# Fitting a minibinder to the N-terminal domain of a restriction enzyme

An exposed protein strand poses a mixed chemical problem: its backbone offers hydrogen bonds, while its side chains put charges right beside greasy rings. Our target, a type I restriction enzyme R protein N-terminal domain-containing protein, presents such a strand next to the start of its chain. The structures and binding effects described here are all computed, not measured, and may be mistaken.

Target sequence: MQQLSFPTYEFRFKNSKNKIHIFDQIRKKFILLQPEEWVRQHVVKYLIHQKNYPISLINVEKVLTVNGLKKRYDVIVYNSDGSIELIVECKAPTIPISQATFDQIARYNSALRGNLLMVTNGLQHYYCKMDYEKEKYIFLKDIPPYML

Starting minibinder: QLTAAEIVHSMDMEQFKIFLKPLLKVMGAEDGDIFVKINPNGVTARAKGEPPSTEEVEKAVEEFLKVMEKLENQ

Here is the predicted structure of the unmutated complex.
């Protein structure tokens, strides 16, 4: 099993219709196990266990309407006031993350006006703070923990 | 020669899916959930609160290798 550059976590699996599924504790259902889902489930565990994000604020595979268009986002974390604190883009581990790819992802997610962006393929992790006034982002060494 | 733990650690995702089926069977948990943690030094798994024995993991790896051999001989 491909080991990711995350802490080790316990995951719940089951065999359903002769296919292995992984439990998603946010969506409260079993999801077909695929490489990107493996990364996404690690992100969820990381946010909860290493960064103390409340489960109730984390959303997975959420569809939002932005400027009349429906867009799907891998992981979104809200603040209690309804604003978006963190957006996470997940890629399968075989997909490299280049500067051009990062810029494209940042622009795709900019319409949500989230405070922080994380992009990961499970082996490489990139974090930035968005600056909408200057139309740029600043790389961080990690996302900050959730502050109550 | 690789140990059972080294074999499990080296699996890609498709191989891991093939491995989970005999592991569920050996643990008597074919209809249930399995909780798995993959460490650098090995794999821990449990169903309904009991971890598998070393012998159970070894049997699951043996069945995995038999399945892989059959697939190679198609």
């Amino acid at each position: 099993m491909q080991q990711l550059s995350f802490p080790t976590y316990e995951f719940r699996f089951k065999n359903s219709k002769n296919k292995i599924h992984i439990f998603d504790q946010i969506r409260k259902k079993f999801i077909l196990l695929q490489p990107e889902e493996w990364v996404r489930q690690h992100v969820v565990k990381y946010l909860i266990h290493q960064k103390n994000y409340p489960i109730s604020l984390i959303n997975v595979e959420k569809v939002l309407t932005v400027n009349g268009l429906k867009k799907r986002y891998d992981v979104i974390v809200y603040n209690s006031d309804g604003s978006i604190e963190l957006i996470v883009e997940c890629k399968a581990p075989t997909i490299p993350i280049s500067q051009a790819t990062f810029d494209q992802i940042a622009r795709y997610n900019s319409a949500l006006r989230g405070n922080l962006l994380m992009v990961t393929n499970g082996l490489q992790h990139y974090y930035c703070k968005m600056d909408y006034e200057k139309e740029k982002y600043i790389f961080l060494k990690d996302i900050p923990p959730y502050m109550l | 020669q690789l140990t059972a733990a080294e074999i499990v650690h080296s699996m890609d995702m498709e191989q891991f899916k093939i491995f989970l089926k005999p592991l569920l069977k050996v643990m008597g948990a074919e209809d249930g959930d399995i909780f798995v943690k993959i460490n650098p030094n090995g794999v821990t798994a449990r169903a309904k609160g009991e971890p598998p024995s070393t012998e159970e993991v070894e049997k699951a790896v043996e069945e995995f290798l038999k399945v892989m051999e059959k697939l190679e001989n198609q």

The 74-residue binder pairs its first strand with target F11 and F13. Its first helix meets target M1 and Q3, and its second covers F13, I20 and L33. Every swap is made in the binder, and each candidate is compared with the parent sequence, the best design so far.

## 1. K17D

Problem: What happens when K17D reverses a charge on the second helix?

Solution: The candidate is expected to be a weaker binder. Binder K17 lies against target I20 and L33 and hydrogen-bonds to the L33 backbone. Aspartate is shorter and cannot donate that bond, which may matter in this parent, though the candidate's placement is too uncertain to tell.

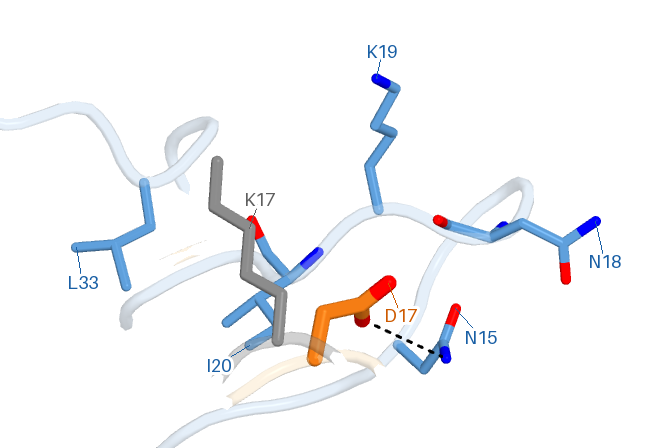
K17D near target N18, I20 and L33, with the old side chain gray, the new one orange and target residues blue. In every panel, a dashed line is a polar contact in that particular model; a bond that most other predictions lack is treated as absent in the text.

## 2. F35N

Problem: How does the first strand respond to F35N?

Solution: The calculation disfavors it. Binder F35 rests on target E10 and R12, whose side chains have hydrocarbon stems beneath their charged tips. No reliable complex emerges with asparagine, which probably offers those stems too little surface.

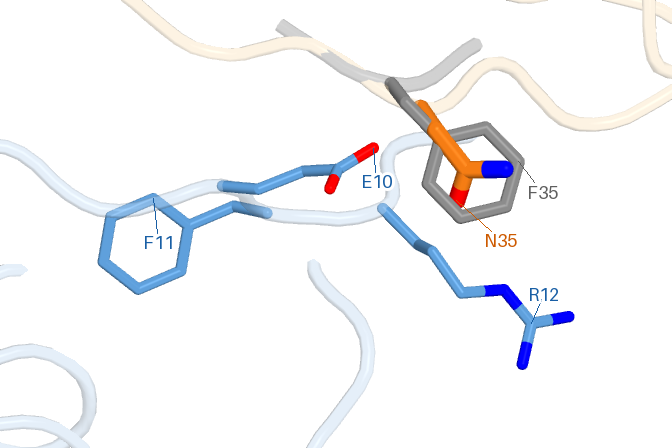
F35N beside target E10, F11 and R12.

## 3. V8F, D12Q, L24W and F35L

Problem: What comes of combining V8F, D12Q, L24W and F35L?

Solution: Much weaker binding is expected. In the parent, binder V8 makes a backbone hydrogen bond with target M1, while D12 and L24 only graze target M1 and N15, respectively. The swaps add bulk at 8 and 24 and remove the ring at 35. Without a dependable model, none can be singled out.

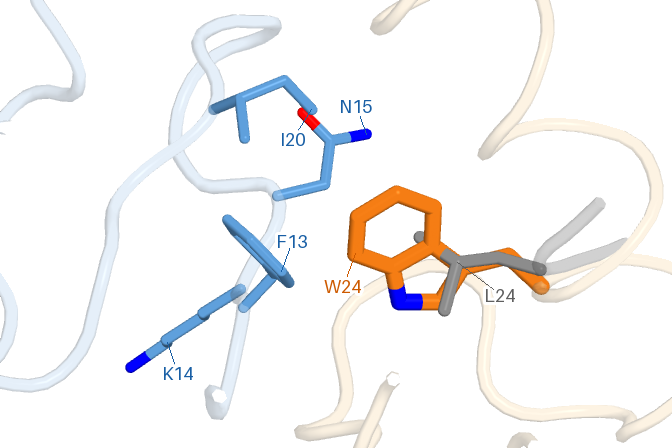
L24W near target F13, K14, N15 and I20.

## 4. S10I, M11R, L20I and D33Q

Problem: Where do S10I, M11R, L20I and D33Q take the design?

Solution: This set is strongly disfavored by the calculation, and its position on the target is unresolved. Binder S10 and M11 sit by target M1, L20 covers target F13 and I20, and D33 forms a salt bridge with target R12. Isoleucine might fit the greasy patch differently, and glutamine drops the charge, but their effects cannot be separated.

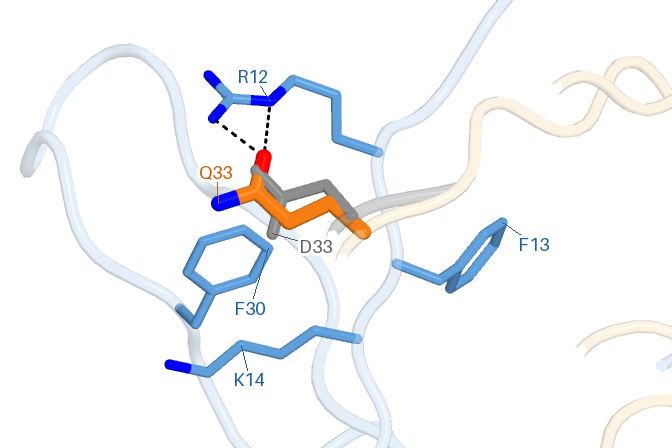
D33Q among target R12, F13, K14 and F30.

## 5. F35R, V36R and I38Q

Problem: What if the first strand takes F35R, V36R and I38Q?

Solution: The result is expected to be a far weaker binder. Binder F35, V36 and I38 supply nonpolar surface to target E10 and R12, F13, and M1, respectively. No trustworthy arrangement is found for the replacements. Burying polar groups, and adding positive charge near target R12, are plausible costs.

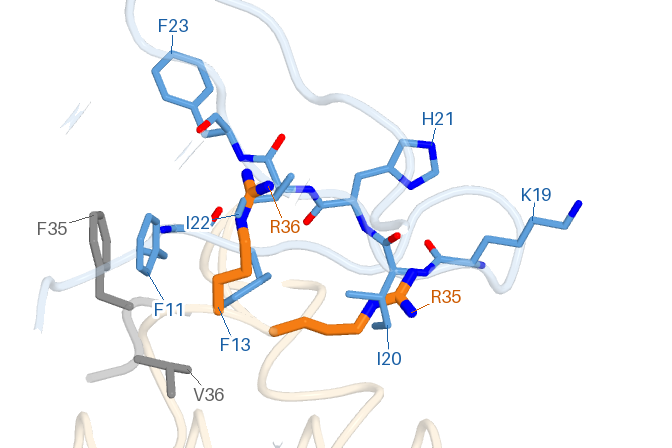
V36R and F35R, overlaid on the parent's pose, near target F11, R12 and F13.

## 6. V36T

Problem: What does V36T, a methyl exchanged for a hydroxyl, do?

Solution: The calculation disfavors it heavily. Binder V36 hydrogen-bonds backbone to backbone with target F11 and leans its side chain on F13. Threonine has nearly the same shape, yet yields no convincing complex. The likely reason is that its hydroxyl gives up water without finding a partner beside the ring.

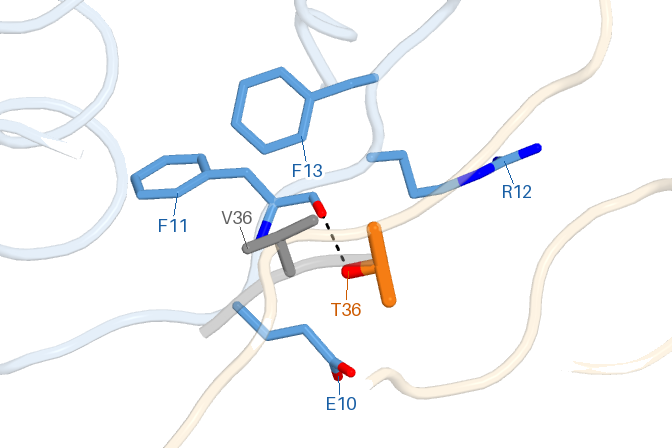
V36T alongside target F11, R12 and F13.

## 7. D12N, D33S, A60G and K66R

Problem: How do D12N, D33S, A60G and K66R fare together?

Solution: The candidate is expected to be a much stronger binder and becomes the parent sequence. Binder S33 trades the aspartate's salt bridge for a hydrogen bond to target R12 and also touches target F30. Binder D31 now supplies the salt bridge to R12, and L24 gains contact with target K14.

Binder N12 still only brushes target M1, and positions 60 and 66, on the third helix, make no lasting contact. The rearrangement around R12 is a tempting explanation, but no swap is tested alone.

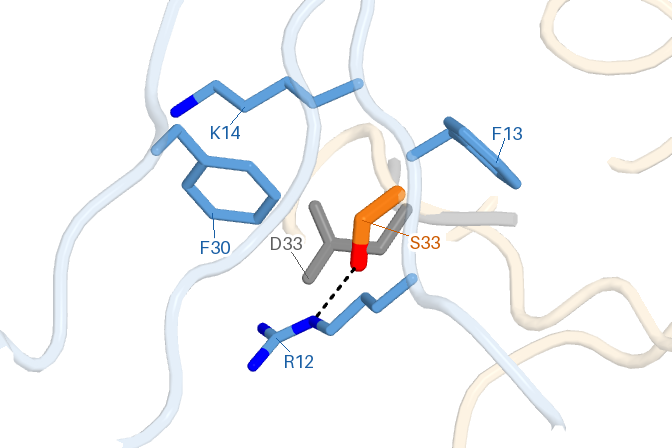
D33S with target R12, F13, K14 and F30.

## 8. Q1N, K17D and N39E

Problem: What do Q1N, K17D and N39E do to the new parent?

Solution: The calculation strongly favors them, and all are carried forward. Binder D17 keeps contact with target I20 but loses L33, which binder F16 now touches. Binder H9 gains a hydrogen bond to the target M1 backbone. Position 1 stays off the interface, and 39 still skims target T8.

These contacts do not explain so large a gain. K17D was disfavored alone in the starting design, so either its effect depends on the surrounding sequence or the other swaps outweigh it.

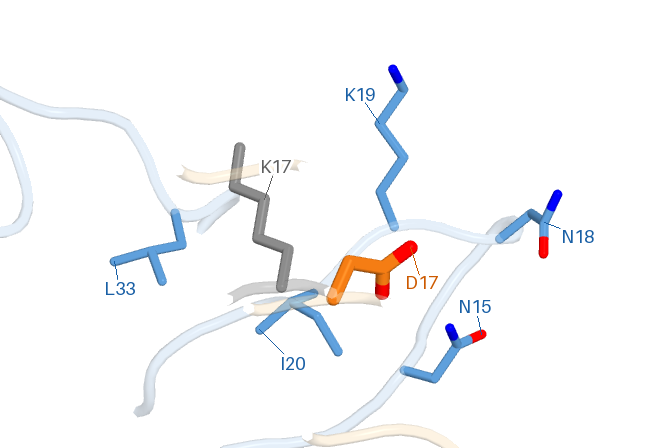
K17D near target N15, N18, I20 and L33.

## 9. M11L, N12R, M13L and L24V

Problem: What follows from M11L, N12R, M13L and L24V?

Solution: Predicted binding falls sharply. Binder L11 keeps the backbone bond to target M1, R12 grazes that residue, and L13 meets target M1, L33, Q34 and P35 as methionine did. However, the shorter V24 loses target K14 and N15, and binder H9 loses its hydrogen bonds to M1. These losses may contribute, though the responsible swap is unknown.

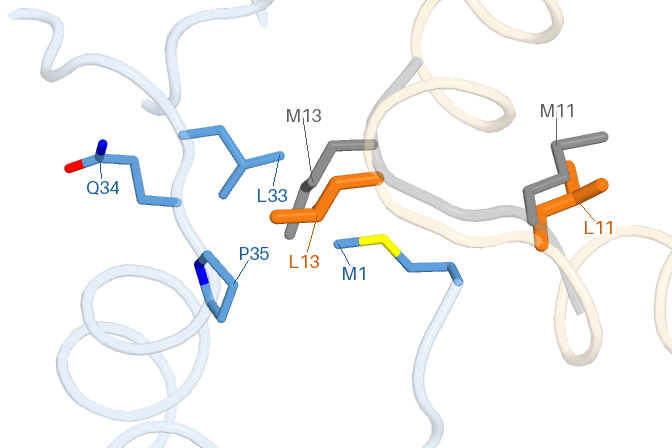
M13L and M11L beside target M1, L33, Q34 and P35.

## 10. F16Y

Problem: What is the effect of F16Y on the second helix?

Solution: A far weaker binder is expected. Binder F16 nestles among target M1, F13 and L33, all nonpolar. The tyrosine version cannot be placed with confidence, which suggests that this cluster lacks either room or a hydrogen-bond partner for the hydroxyl.

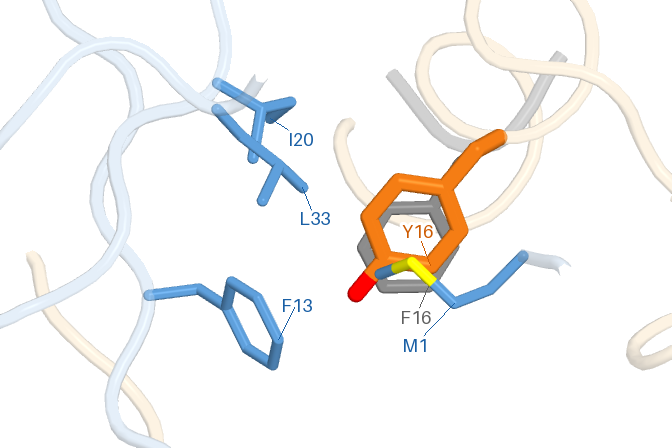
F16Y among target M1, F13, I20 and L33.

## 11. F35Y

Problem: And the same chemical change on the strand, F35Y?

Solution: The calculation is essentially indifferent, so the parent sequence stays. Binder Y35 lies on target E10 and R12 just as phenylalanine does. Here the ring's neighbors have charged tips, so a hydroxyl is presumably easier to accommodate than at position 16.

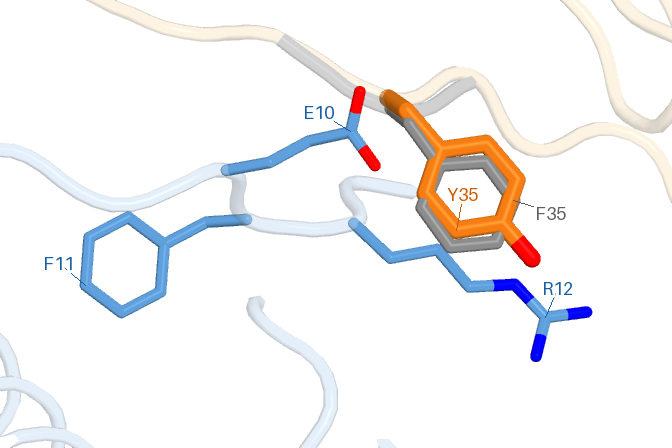
F35Y next to target E10, F11 and R12.

## 12. H9W

Problem: How does the first helix take H9W?

Solution: This swap is strongly disfavored by the calculation. Binder H9 hydrogen-bonds to the target M1 backbone and rests against Q3. Tryptophan gives no credible docking, perhaps because its double ring is too bulky for this polar spot.

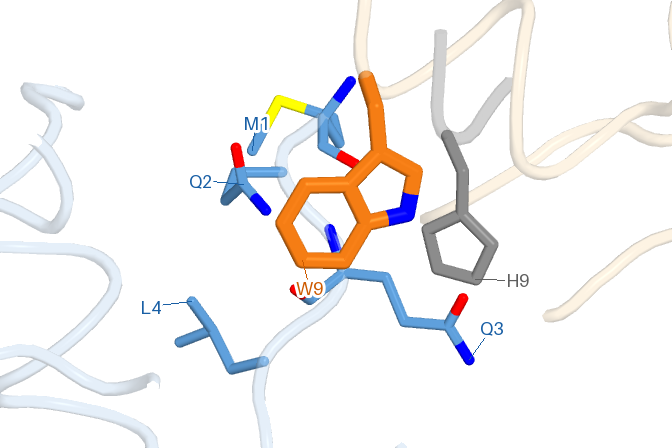
H9W, overlaid on the parent's pose, near target M1, Q2, Q3 and L4.

## 13. H9N

Problem: What about H9N at the same position?

Solution: It is expected to be a stronger binder and becomes the parent sequence. Binder N9 gives up the bonds to target M1, but stays against Q3 and hydrogen-bonds to it. A compact amide that can both donate and accept seems well matched to glutamine. Elsewhere, binder K21, I38 and E39 gain contact with target N15, M1 and T8, respectively, while binder K37 loses target Y9.

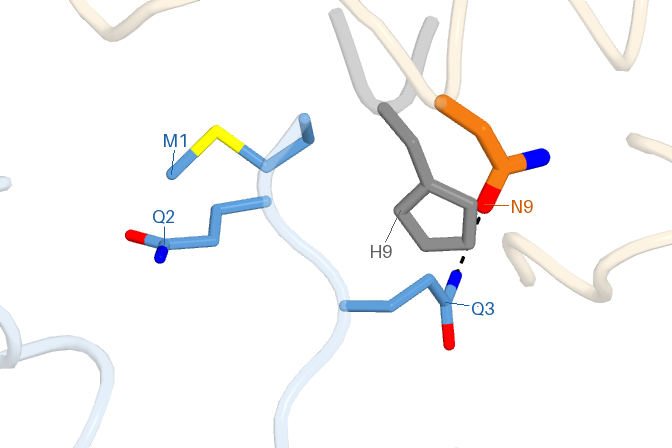
H9N beside target M1, Q2 and Q3.

## 14. V8F, M11Y, I38Y and E39N

Problem: What results from V8F, M11Y, I38Y and E39N?

Solution: Expected binding is much weaker, with no well-defined complex. Binder V8, M11 and I38 surround target M1, the first two through backbone hydrogen bonds, and E39 touches target T8. Three new aromatic rings could crowd the start of the target chain, though no single swap can be blamed.

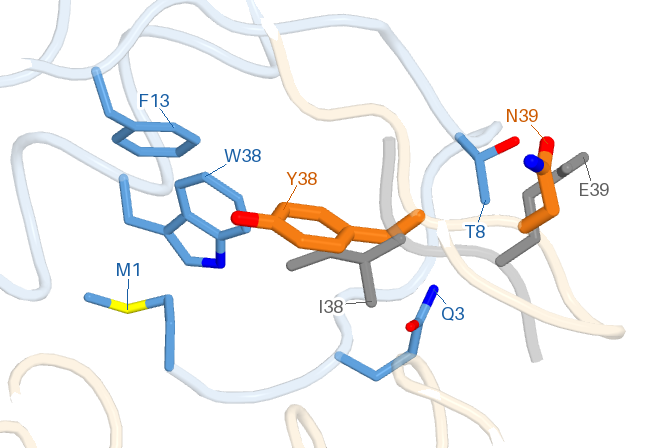
I38Y and E39N near target M1, Q3 and T8.

## 15. L24E, G32Y and F35W

Problem: How do L24E, G32Y and F35W work out?

Solution: The calculation disfavors them by a wide margin and leaves the binding geometry unclear. Binder L24 covers target K14 and N15, G32 skims target F13 through N15, and F35 lies over target E10 and R12. Losing leucine's greasy surface, filling the space beside glycine, or enlarging the ring could each be responsible.

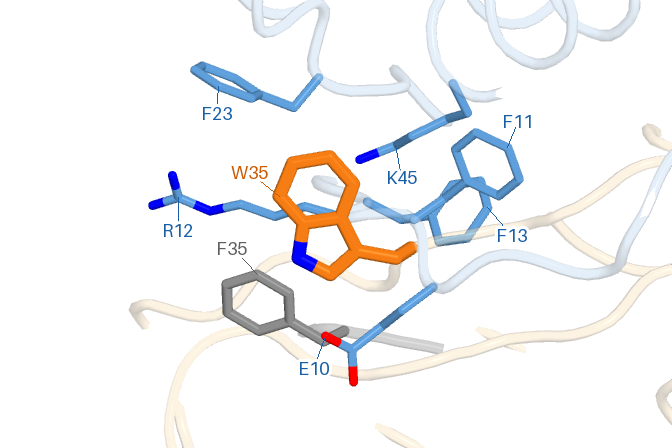
F35W, overlaid on the parent's pose, near target E10, F11 and R12.

## 16. N9S, K37L and R46H

Problem: What happens with N9S, K37L and R46H?

Solution: This candidate is expected to bind far more weakly. In the parent, binder N9 bonds to target Q3, K37 lies along target T8 and E10, and R46, on the second strand, forms a salt bridge with E10. Serine may fall short of Q3, and the other swaps remove positive charge around E10. Both ideas are inferences, since the model settles on no reliable placement.

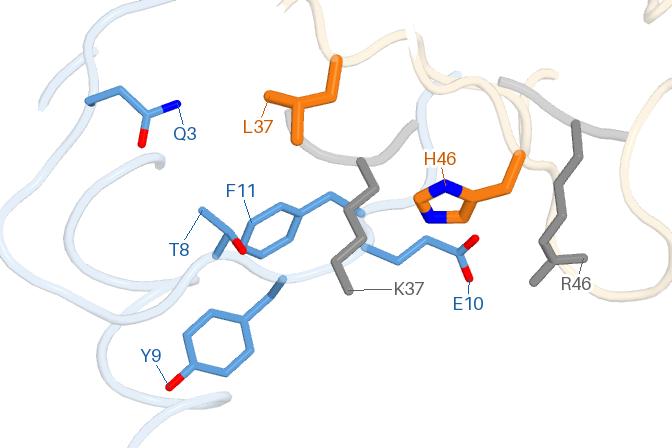
K37L and R46H, overlaid on the parent's pose, near target T8, Y9 and E10.

## 17. V8I, N9R and E39N

Problem: What do V8I, N9R and E39N change?

Solution: The combination is heavily disfavored by the calculation. Binder I8 preserves the backbone bond to target M1, but R9 loses the hydrogen bond to Q3 and only brushes the target's first residues. Binder N39 loosens its contact with target T8, and K21 loses target N15. The missing Q3 bond is a reasonable suspect, though it is not isolated.

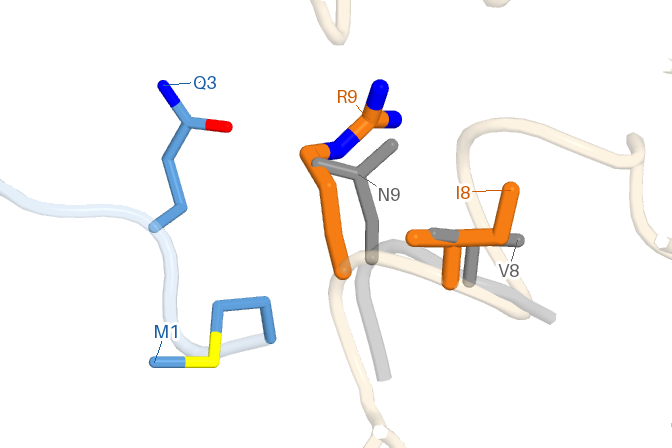
N9R and V8I beside target M1 and Q3.

## What this target wants

Candidate 13 is the best overall, carrying Q1N, H9N, D12N, K17D, D33S, N39E, A60G and K66R. Its interface is modelled confidently, and it is expected to bind much more strongly than the starting design.

Final sequence: NLTAAEIVNSMNMEQFDIFLKPLLKVMGAEDGSIFVKIEPNGVTARAKGEPPSTEEVEKGVEEFLRVMEKLENQ

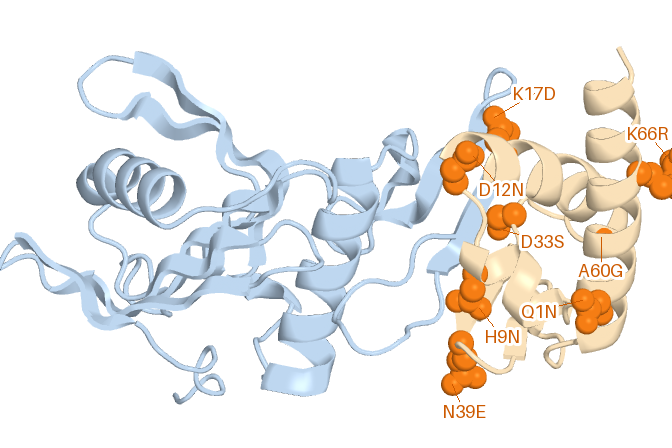
The final complex, with the target pale blue, the binder pale orange and side chains that differ from the start as orange spheres.

The predictions favor an interface built on backbone pairing, from binder I34 and V36 to target F13 and F11, and from binder V8 and M11 to target M1. Around this lies a nonpolar core: binder M13, F16, L20, V36 and I38 cover target M1, F13, I20 and L33. Hydroxyls at 16 and 36 are best avoided.

At the edges, the calculation prefers phenylalanine or tyrosine to asparagine at binder position 35, and a compact amide to tryptophan at 9, facing target Q3. The favored design also meets target R12 with binder D31 and S33, target E10 with K37 and R46, and target K14, N15 and N18 with L24 and K21, although no single swap tests these pairings. Combinations that add bulk around target M1 or strip positive charge from beside E10 are predicted to do poorly.